The starting design is an antibody Fv modelled against a putative pre-16S rRNA nuclease from Gammaproteobacteria. All structures and binding outcomes here are computed predictions, and none comes from an assay.

Target: MSQTVLGFDFGTRRIGVAVGQTQTATAQGIATLRYNQCKIPWEQIDELIQTWQPDMLVVGIAEPADGKETDFLKKTLAFSHQLTTRYGLPIRTVDERLTTQQADALIQDNTPAGKSITPRRKSLRDQLAAELILKTYLNDFRSN

Starting design: VH: QITLKESGPTLVKPTQTLTLTCTFSGFSPTIVVPSDSWIRQPPGKALEWLASIYRNGRKRYNPSLKSRLTVTKDTSKNQVVLTMTNMDPVDTATYYCARTDEDDDEYWGQGTLVTVSS VL: DIQMTQSPSSLSTSVGDRVTITCRASQDVDHQLAWYQQKPGKAPKLLIYDYFLFQSGVASRFSGSGSGTDFTFTISSLQPEDVATYFCQQYDGSSETFGQGTKLEIK

In silico complex, binder last:
Amino acid sequence: MSQTVLGFDFGTRRIGVAVGQTQTATAQGIATLRYNQCKIPWEQIDELIQTWQPDMLVVGIAEPADGKETDFLKKTLAFSHQLTTRYGLPIRTVDERLTTQQADALIQDNTPAGKSITPRRKSLRDQLAAELILKTYLNDFRSN
Amino acid sequence: QITLKESGPTLVKPTQTLTLTCTFSGFSPTIVVPSDSWIRQPPGKALEWLASIYRNGRKRYNPSLKSRLTVTKDTSKNQVVLTMTNMDPVDTATYYCARTDEDDDEYWGQGTLVTVSS
Amino acid sequence: DIQMTQSPSSLSTSVGDRVTITCRASQDVDHQLAWYQQKPGKAPKLLIYDYFLFQSGVASRFSGSGSGTDFTFTISSLQPEDVATYFCQQYDGSSETFGQGTKLEIK
């Protein structure tokens, strides 16, 4: 049975969001959420949860290469925990270091020959990052 | 001063239904509460999670006890209520309520011992 | 259901010693692992959640590490007030499971 999954690209200024399905391993960016007064936009996240009724959540993390914890890792895991305590849904994290080569391959496949993605598509880039995070999870789910 | 207080019967007969109420006080009116939980501990044994209720109204129950448990929340009274049917002497335990706030701070009540005996 | 295996079941050591307690999950719990302290007759107290994040007011001598299935709780320099039973807890998915505990005593 296919499950609906929301994937999150957490950032300190913006949060990219994608939705996907486990059976088809498909992911699509659906939102870029912006903070209000340095606060996580929980009301906007509530609306996405209500609209999409996901069965599972996914959050991208960047484990430090030297094994040392960072403030960003702490904030990302705190965000992941807050999703769990707020919605009571299963959650998984995806290591973004492992997705760099997959991200490059995905961008190459979706970029027409001889063209590059423009810098001013920052909101689309956030949504593509969320798509990639979610796609990486879904590919691992299918392969296992 | 933040306080959680469990209330209800301390002695219950086998087959009866247990109803416990957790009353919350001292939380700031601006604090958003994401979840409340019930946990029990038989004397000298490990903690056992029973049920949780979340801000979005979602409820989760311990799968081995799900048919016997109901958790409800009354935000106007600042209360969370646990109902557990068909009590048995093995259900003798200290019952705790707990709350996690949006800053991930976790608060526990002092617990109430419920004895199930003939 | 996810089983949590704690080691050791009891430990007796001296003030100032480094204490290490381990917890192994029967399956990958991602980062969703907490450590609790419980003193006799008291409610449990959350010390660490998401394997290394501190609860408010927790002393810096406590720490956590690990990932996936294997997690470690450390007290860098044991103090007399640290005598308690320590539990790990997983909260990944449909249920929450506690370890059976490690009773820590001072020689």

Binder residues carry H: or L: for the heavy or light chain, and target residues have no prefix. Numbering runs sequentially along each chain.

The Fv sits across the target helix that runs through K74, L77, H81 and T85. H:P34 and the CDR-H2 loop cover its end and the following turn, from T85 to L89, while CDR-H3 and the light chain surround H81. CDR-L2 lies against K74 and L77, and CDR-L1 hydrogen-bonds to E63, I91 and T93. Each variant is compared with the template, meaning the best design so far.

## Variant 1

L:H31->Q scores far below the template. The histidine hydrogen-bonds to E63 and T93 and rests against L77, whereas the variant has no reliable predicted placement. Glutamine can also form hydrogen bonds, so the ring's shape may be what matters.

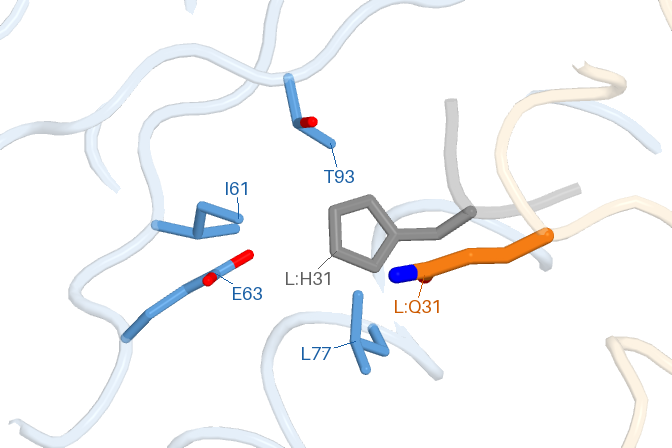
L:H31->Q near I61, E63, L77 and T93, with the old side chain gray, the new one orange and target residues blue. These views use one predicted model apiece and draw its polar contacts as dashes; the discussion ignores those that don't recur across predictions.

## Variant 2

Together, H:R55->L and L:Q32->L score far below the template. They remove a positive charge beside R86, but also the amide that bonds to the I91 backbone. The resulting complex is too uncertain to show which substitution does the damage.

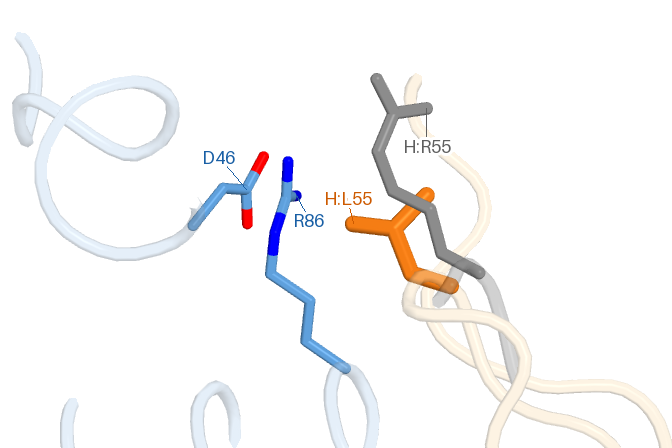
H:R55->L beside D46 and R86, overlaid on the template's pose.

## Variant 3

Pairing H:P34->Q with H:E102->G puts the design far below the template, with no dependable docking. The proline lies against T85 and R86, and H:E102 bonds to Q82 through its backbone. Losing proline and gaining glycine could both loosen the loops, though neither effect is isolated.

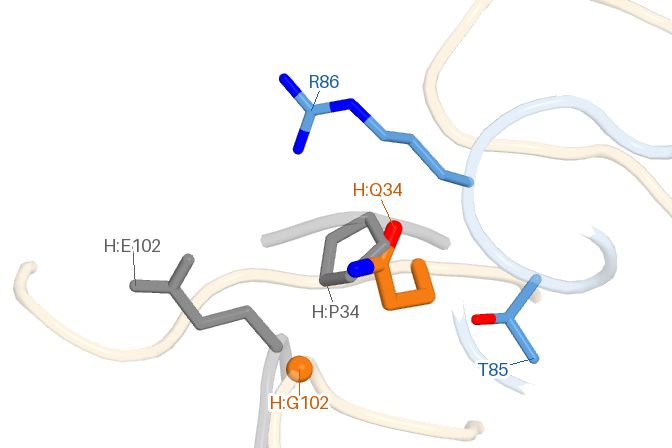
H:P34->Q and H:E102->G, shown with T85 and R86.

## Variant 4

With L:L53->W, the design scores far below the template. Leucine fits against K74, L77 and A78 on the helix face. Tryptophan is plausibly too bulky there, although no trustworthy pose emerges to confirm a clash.

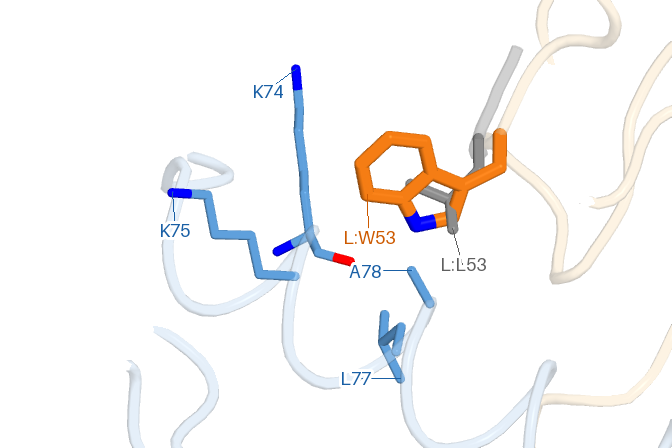
L:L53->W against K74, K75, L77 and A78.

## Variant 5

H:Y54->Q plus L:G93->W also scores far below the template, leaving the binding mode unresolved. The tyrosine spans T85 through G88, while the glycine just grazes P90. Lost aromatic packing, crowding near P90, or both could be responsible.

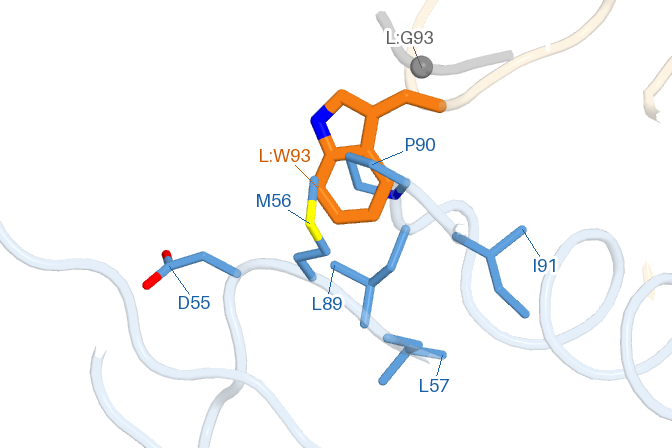
L:G93->W near L89, P90 and I91, superimposed on the template's pose.

## Variant 6

The combination of H:P34->L and H:R55->L scores far below the template. Both original residues touch R86, and the proline also meets T85. The leucines cannot be placed with confidence, so the contacts leave the drop unexplained.

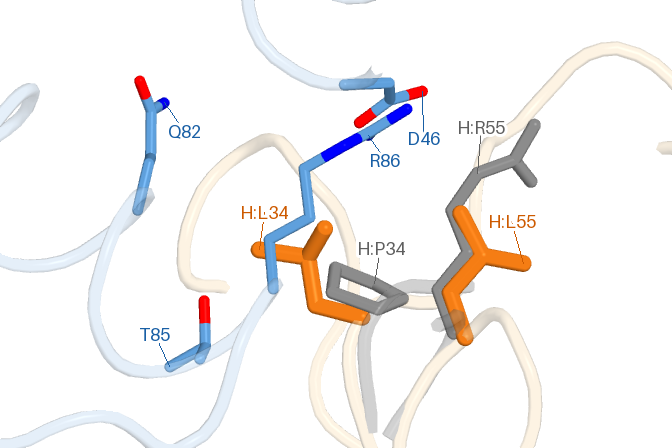
H:P34->L and H:R55->L with D46, Q82, T85 and R86, laid onto the template's pose.

## Variant 7

H:P34->L with H:D104->I scores above the template, and both substitutions are carried forward. Leucine keeps the proline's contacts with T85 and R86. Isoleucine gives up the aspartate's hydrogen bond to H81 but lies against both H81 and Q82, and L:D50 now bonds to H81. Meanwhile, H:Y54 and H:R55 lose their packing against R86.

Nonpolar cover on the helix, with H81 still given a polar partner, may explain the gain, but neither substitution can be credited alone.

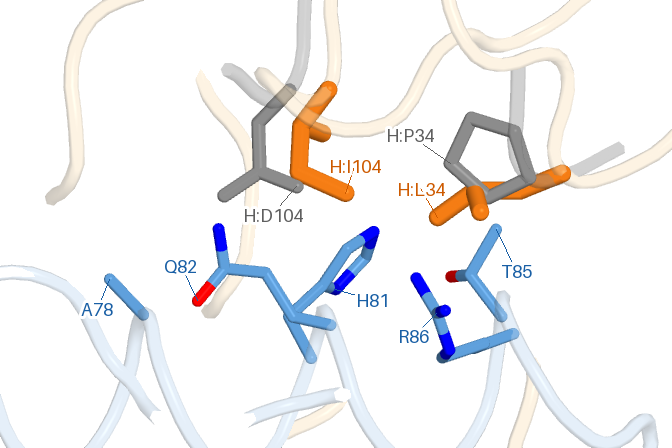
H:D104->I and H:P34->L along A78, H81, Q82, T85 and R86.

## Variant 8

H:R55->K and L:D28->E together score below the template. Lysine leaves a positive charge beside R86, just as arginine does. L:D28 has a backbone hydrogen bond to R92, whereas the glutamate makes no lasting contact. That loss may contribute, though the pairing obscures the cause.

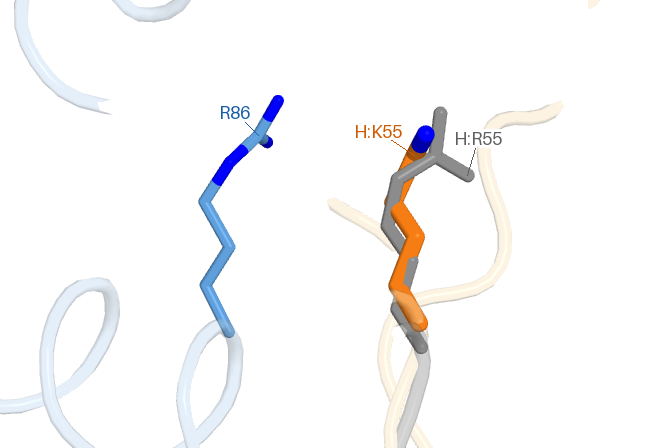
H:R55->K next to R86.

## Variant 9

H:L34->I drops the design far below the template. Leucine rests on T85 and R86, yet its isomer yields no credible complex. Isoleucine branches closer to the backbone, which may distort the loop or fit poorly against the helix.

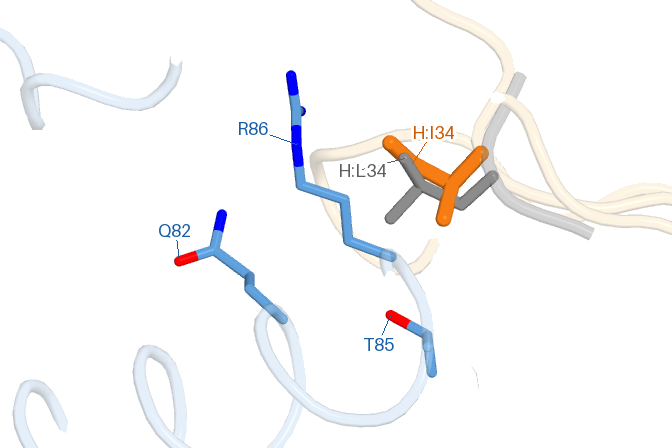
H:L34->I beside Q82, T85 and R86.

## Variant 10

The H:Y54->L variant scores far below the template. Tyrosine covers T85 and G88, and with leucine the Fv has no well-defined placement. This suggests that the end of the helix suits a broad, flat ring, and that hydrophobicity alone is not enough.

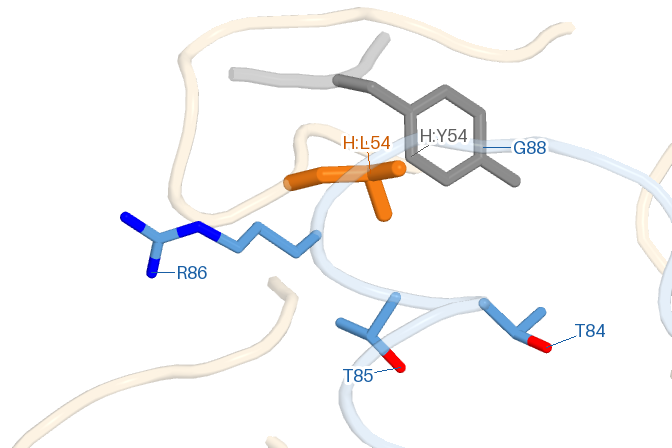
H:Y54->L with T84, T85, R86 and G88.

## Variant 11

L:S94->K scores above the template and is kept. Serine has no consistent target contact, while the longer lysine just reaches P90. Elsewhere, H:R55 regains its packing against R86 and L:D92 loses its salt bridge to R92. These mixed changes do not clearly explain the improvement.

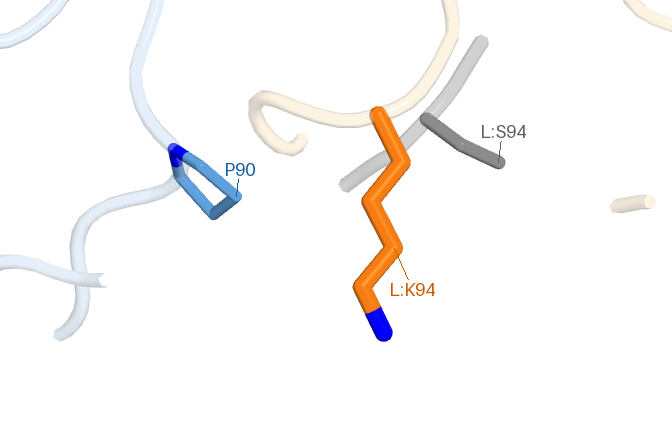
L:S94->K near P90.

## Variant 12

L:Q32->V scores about level with the template and is not adopted. By now the glutamine only brushes T84, I91 and R92, and valine brushes I91, so there seems little to lose. Shifts elsewhere may cancel, including a backbone bond gained between H:R55 and R86 and a bond lost between H:N56 and the Y87 backbone.

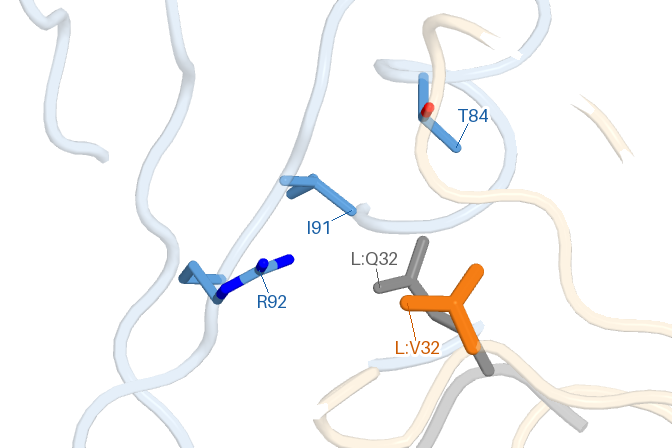
L:Q32->V among T84, I91 and R92.

## Variant 13

H:S35->G scores far below the template and leaves the docking uncertain. Serine makes only marginal contact with T85, too little to account for the result. Glycine's flexibility may unsettle the loop that positions H:L34.

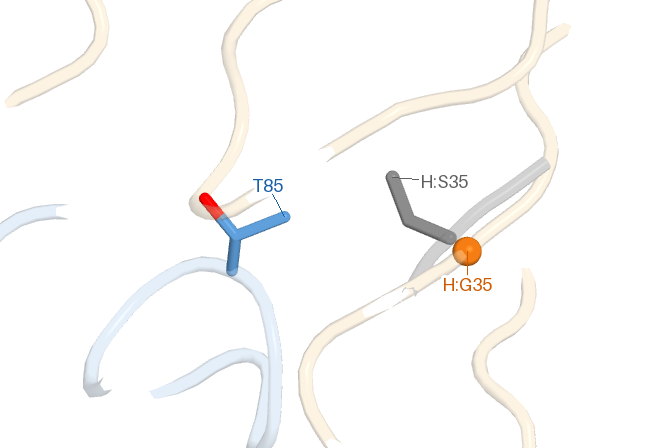
H:S35->G near T85, overlaid on the template's pose.

## Variant 14

H:N56->L lifts the design above the template and is carried forward. Asparagine touches Y87 and hydrogen-bonds to its backbone. Leucine gives up that bond but nestles against D46, I49 and Q50 as well as Y87, extending the interface onto a neighbouring helix. The nonpolar surfaces of I49 and Y87 probably suit it. In addition, H:Y54 regains contact with R86, and H:R55 forms a backbone-to-backbone bond with that residue.

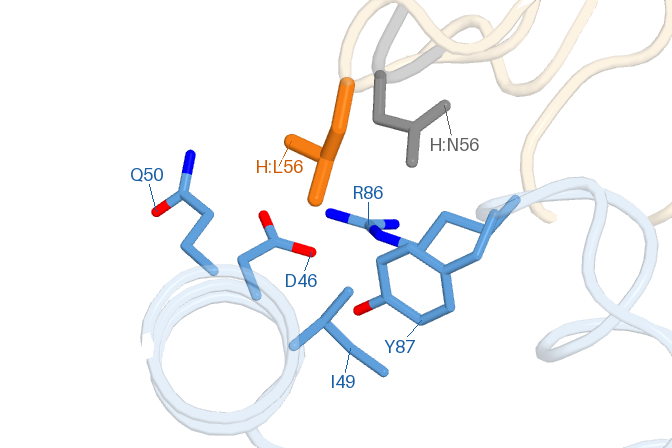
H:N56->L with D46, I49, Q50, R86 and Y87.

## Variant 15

L:D92->Y scores on a par with the template, which stays unchanged. Aspartate only skims L89, P90 and I91, whereas tyrosine lies against R92 and hydrogen-bonds to it. L:Q32 also bonds to the I91 backbone again. These gains may be offset as H:R60 trades its bond to G88 for simple packing and L:K94 loses its packing against P90.

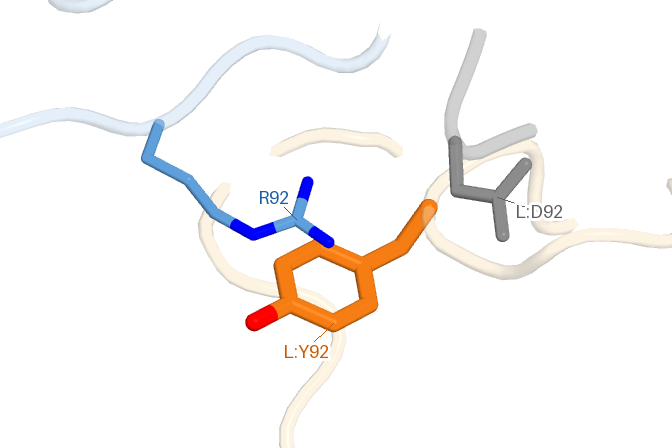
L:D92->Y beside R92.

## Variant 16

H:R58->V scores below the template. Arginine bonds to the Y87 backbone and stretches along G88 and L89. Valine is too short and nonpolar to do the same and scarcely reaches Y87 and G88, which likely explains the decline. H:L56 also loses contact with Q50.

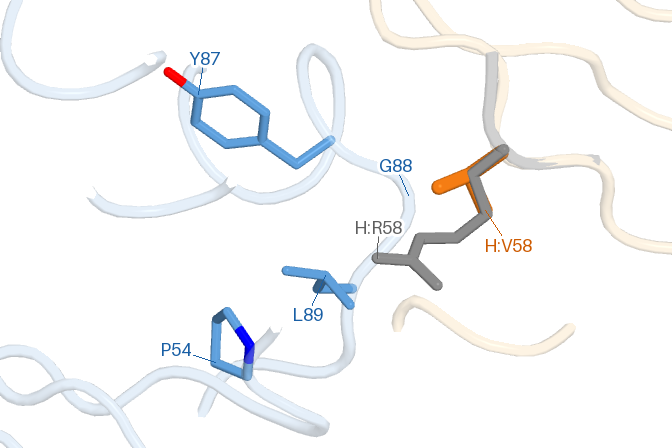
H:R58->V near P54, Y87, G88 and L89.

## Variant 17

H:R55->G scores roughly the same as the template and is not retained. Glycine keeps the backbone bond to R86 while shedding both the arginine's packing and its like charge, effects that may balance. Nearby, H:V32 gains contact with W42 and R86, and the H:V33 backbone bonds to R86.

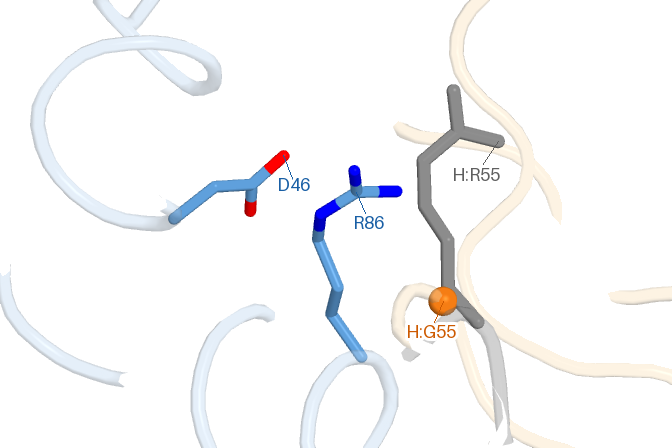
H:R55->G with D46 and R86.

## The final design

Variant 14 is the best overall, carrying H:P34->L, H:N56->L, H:D104->I and L:S94->K. It scores far above the starting design, and its interface is predicted with confidence.

Final design: VH: QITLKESGPTLVKPTQTLTLTCTFSGFSPTIVVLSDSWIRQPPGKALEWLASIYRLGRKRYNPSLKSRLTVTKDTSKNQVVLTMTNMDPVDTATYYCARTDEDIDEYWGQGTLVTVSS VL: DIQMTQSPSSLSTSVGDRVTITCRASQDVDHQLAWYQQKPGKAPKLLIYDYFLFQSGVASRFSGSGSGTDFTFTISSLQPEDVATYFCQQYDGKSETFGQGTKLEIK

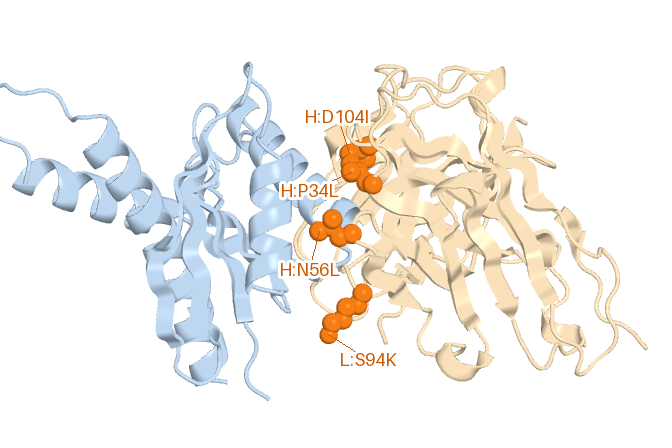
The whole final complex, with the target pale blue, the binder pale orange and side chains that differ from the start as orange spheres.

The predictions favor well-fitted nonpolar side chains along the target helix: L:F52 and L:L53 against K74 and L77, H:I104 against H81 and Q82, and H:L34 against T85 and R86, the last two introduced as a pair. H81 is further enclosed by L:Y49, L:Y91 and its hydrogen-bond partner L:D50.

At the helix end, they favor an aromatic ring at H:54, leucine at H:56 reaching toward I49, and long hydrogen-bond donors, H:R58 and H:R60, for the backbone of Y87 and G88. On the light chain, histidine is preferred at L:31 and lysine at L:94, while L:D30 bonds to T93. There is latitude at H:55, L:32 and L:92, where glycine, valine and tyrosine respectively make little difference.

The predictions argue against tryptophan at L:53, isoleucine at H:34, glycine at H:35, a short side chain at H:58, and removing the ring from H:54 or L:31. Shape appears to matter as much as chemical class, since even exchanging leucine for its isomer can undo the predicted binding.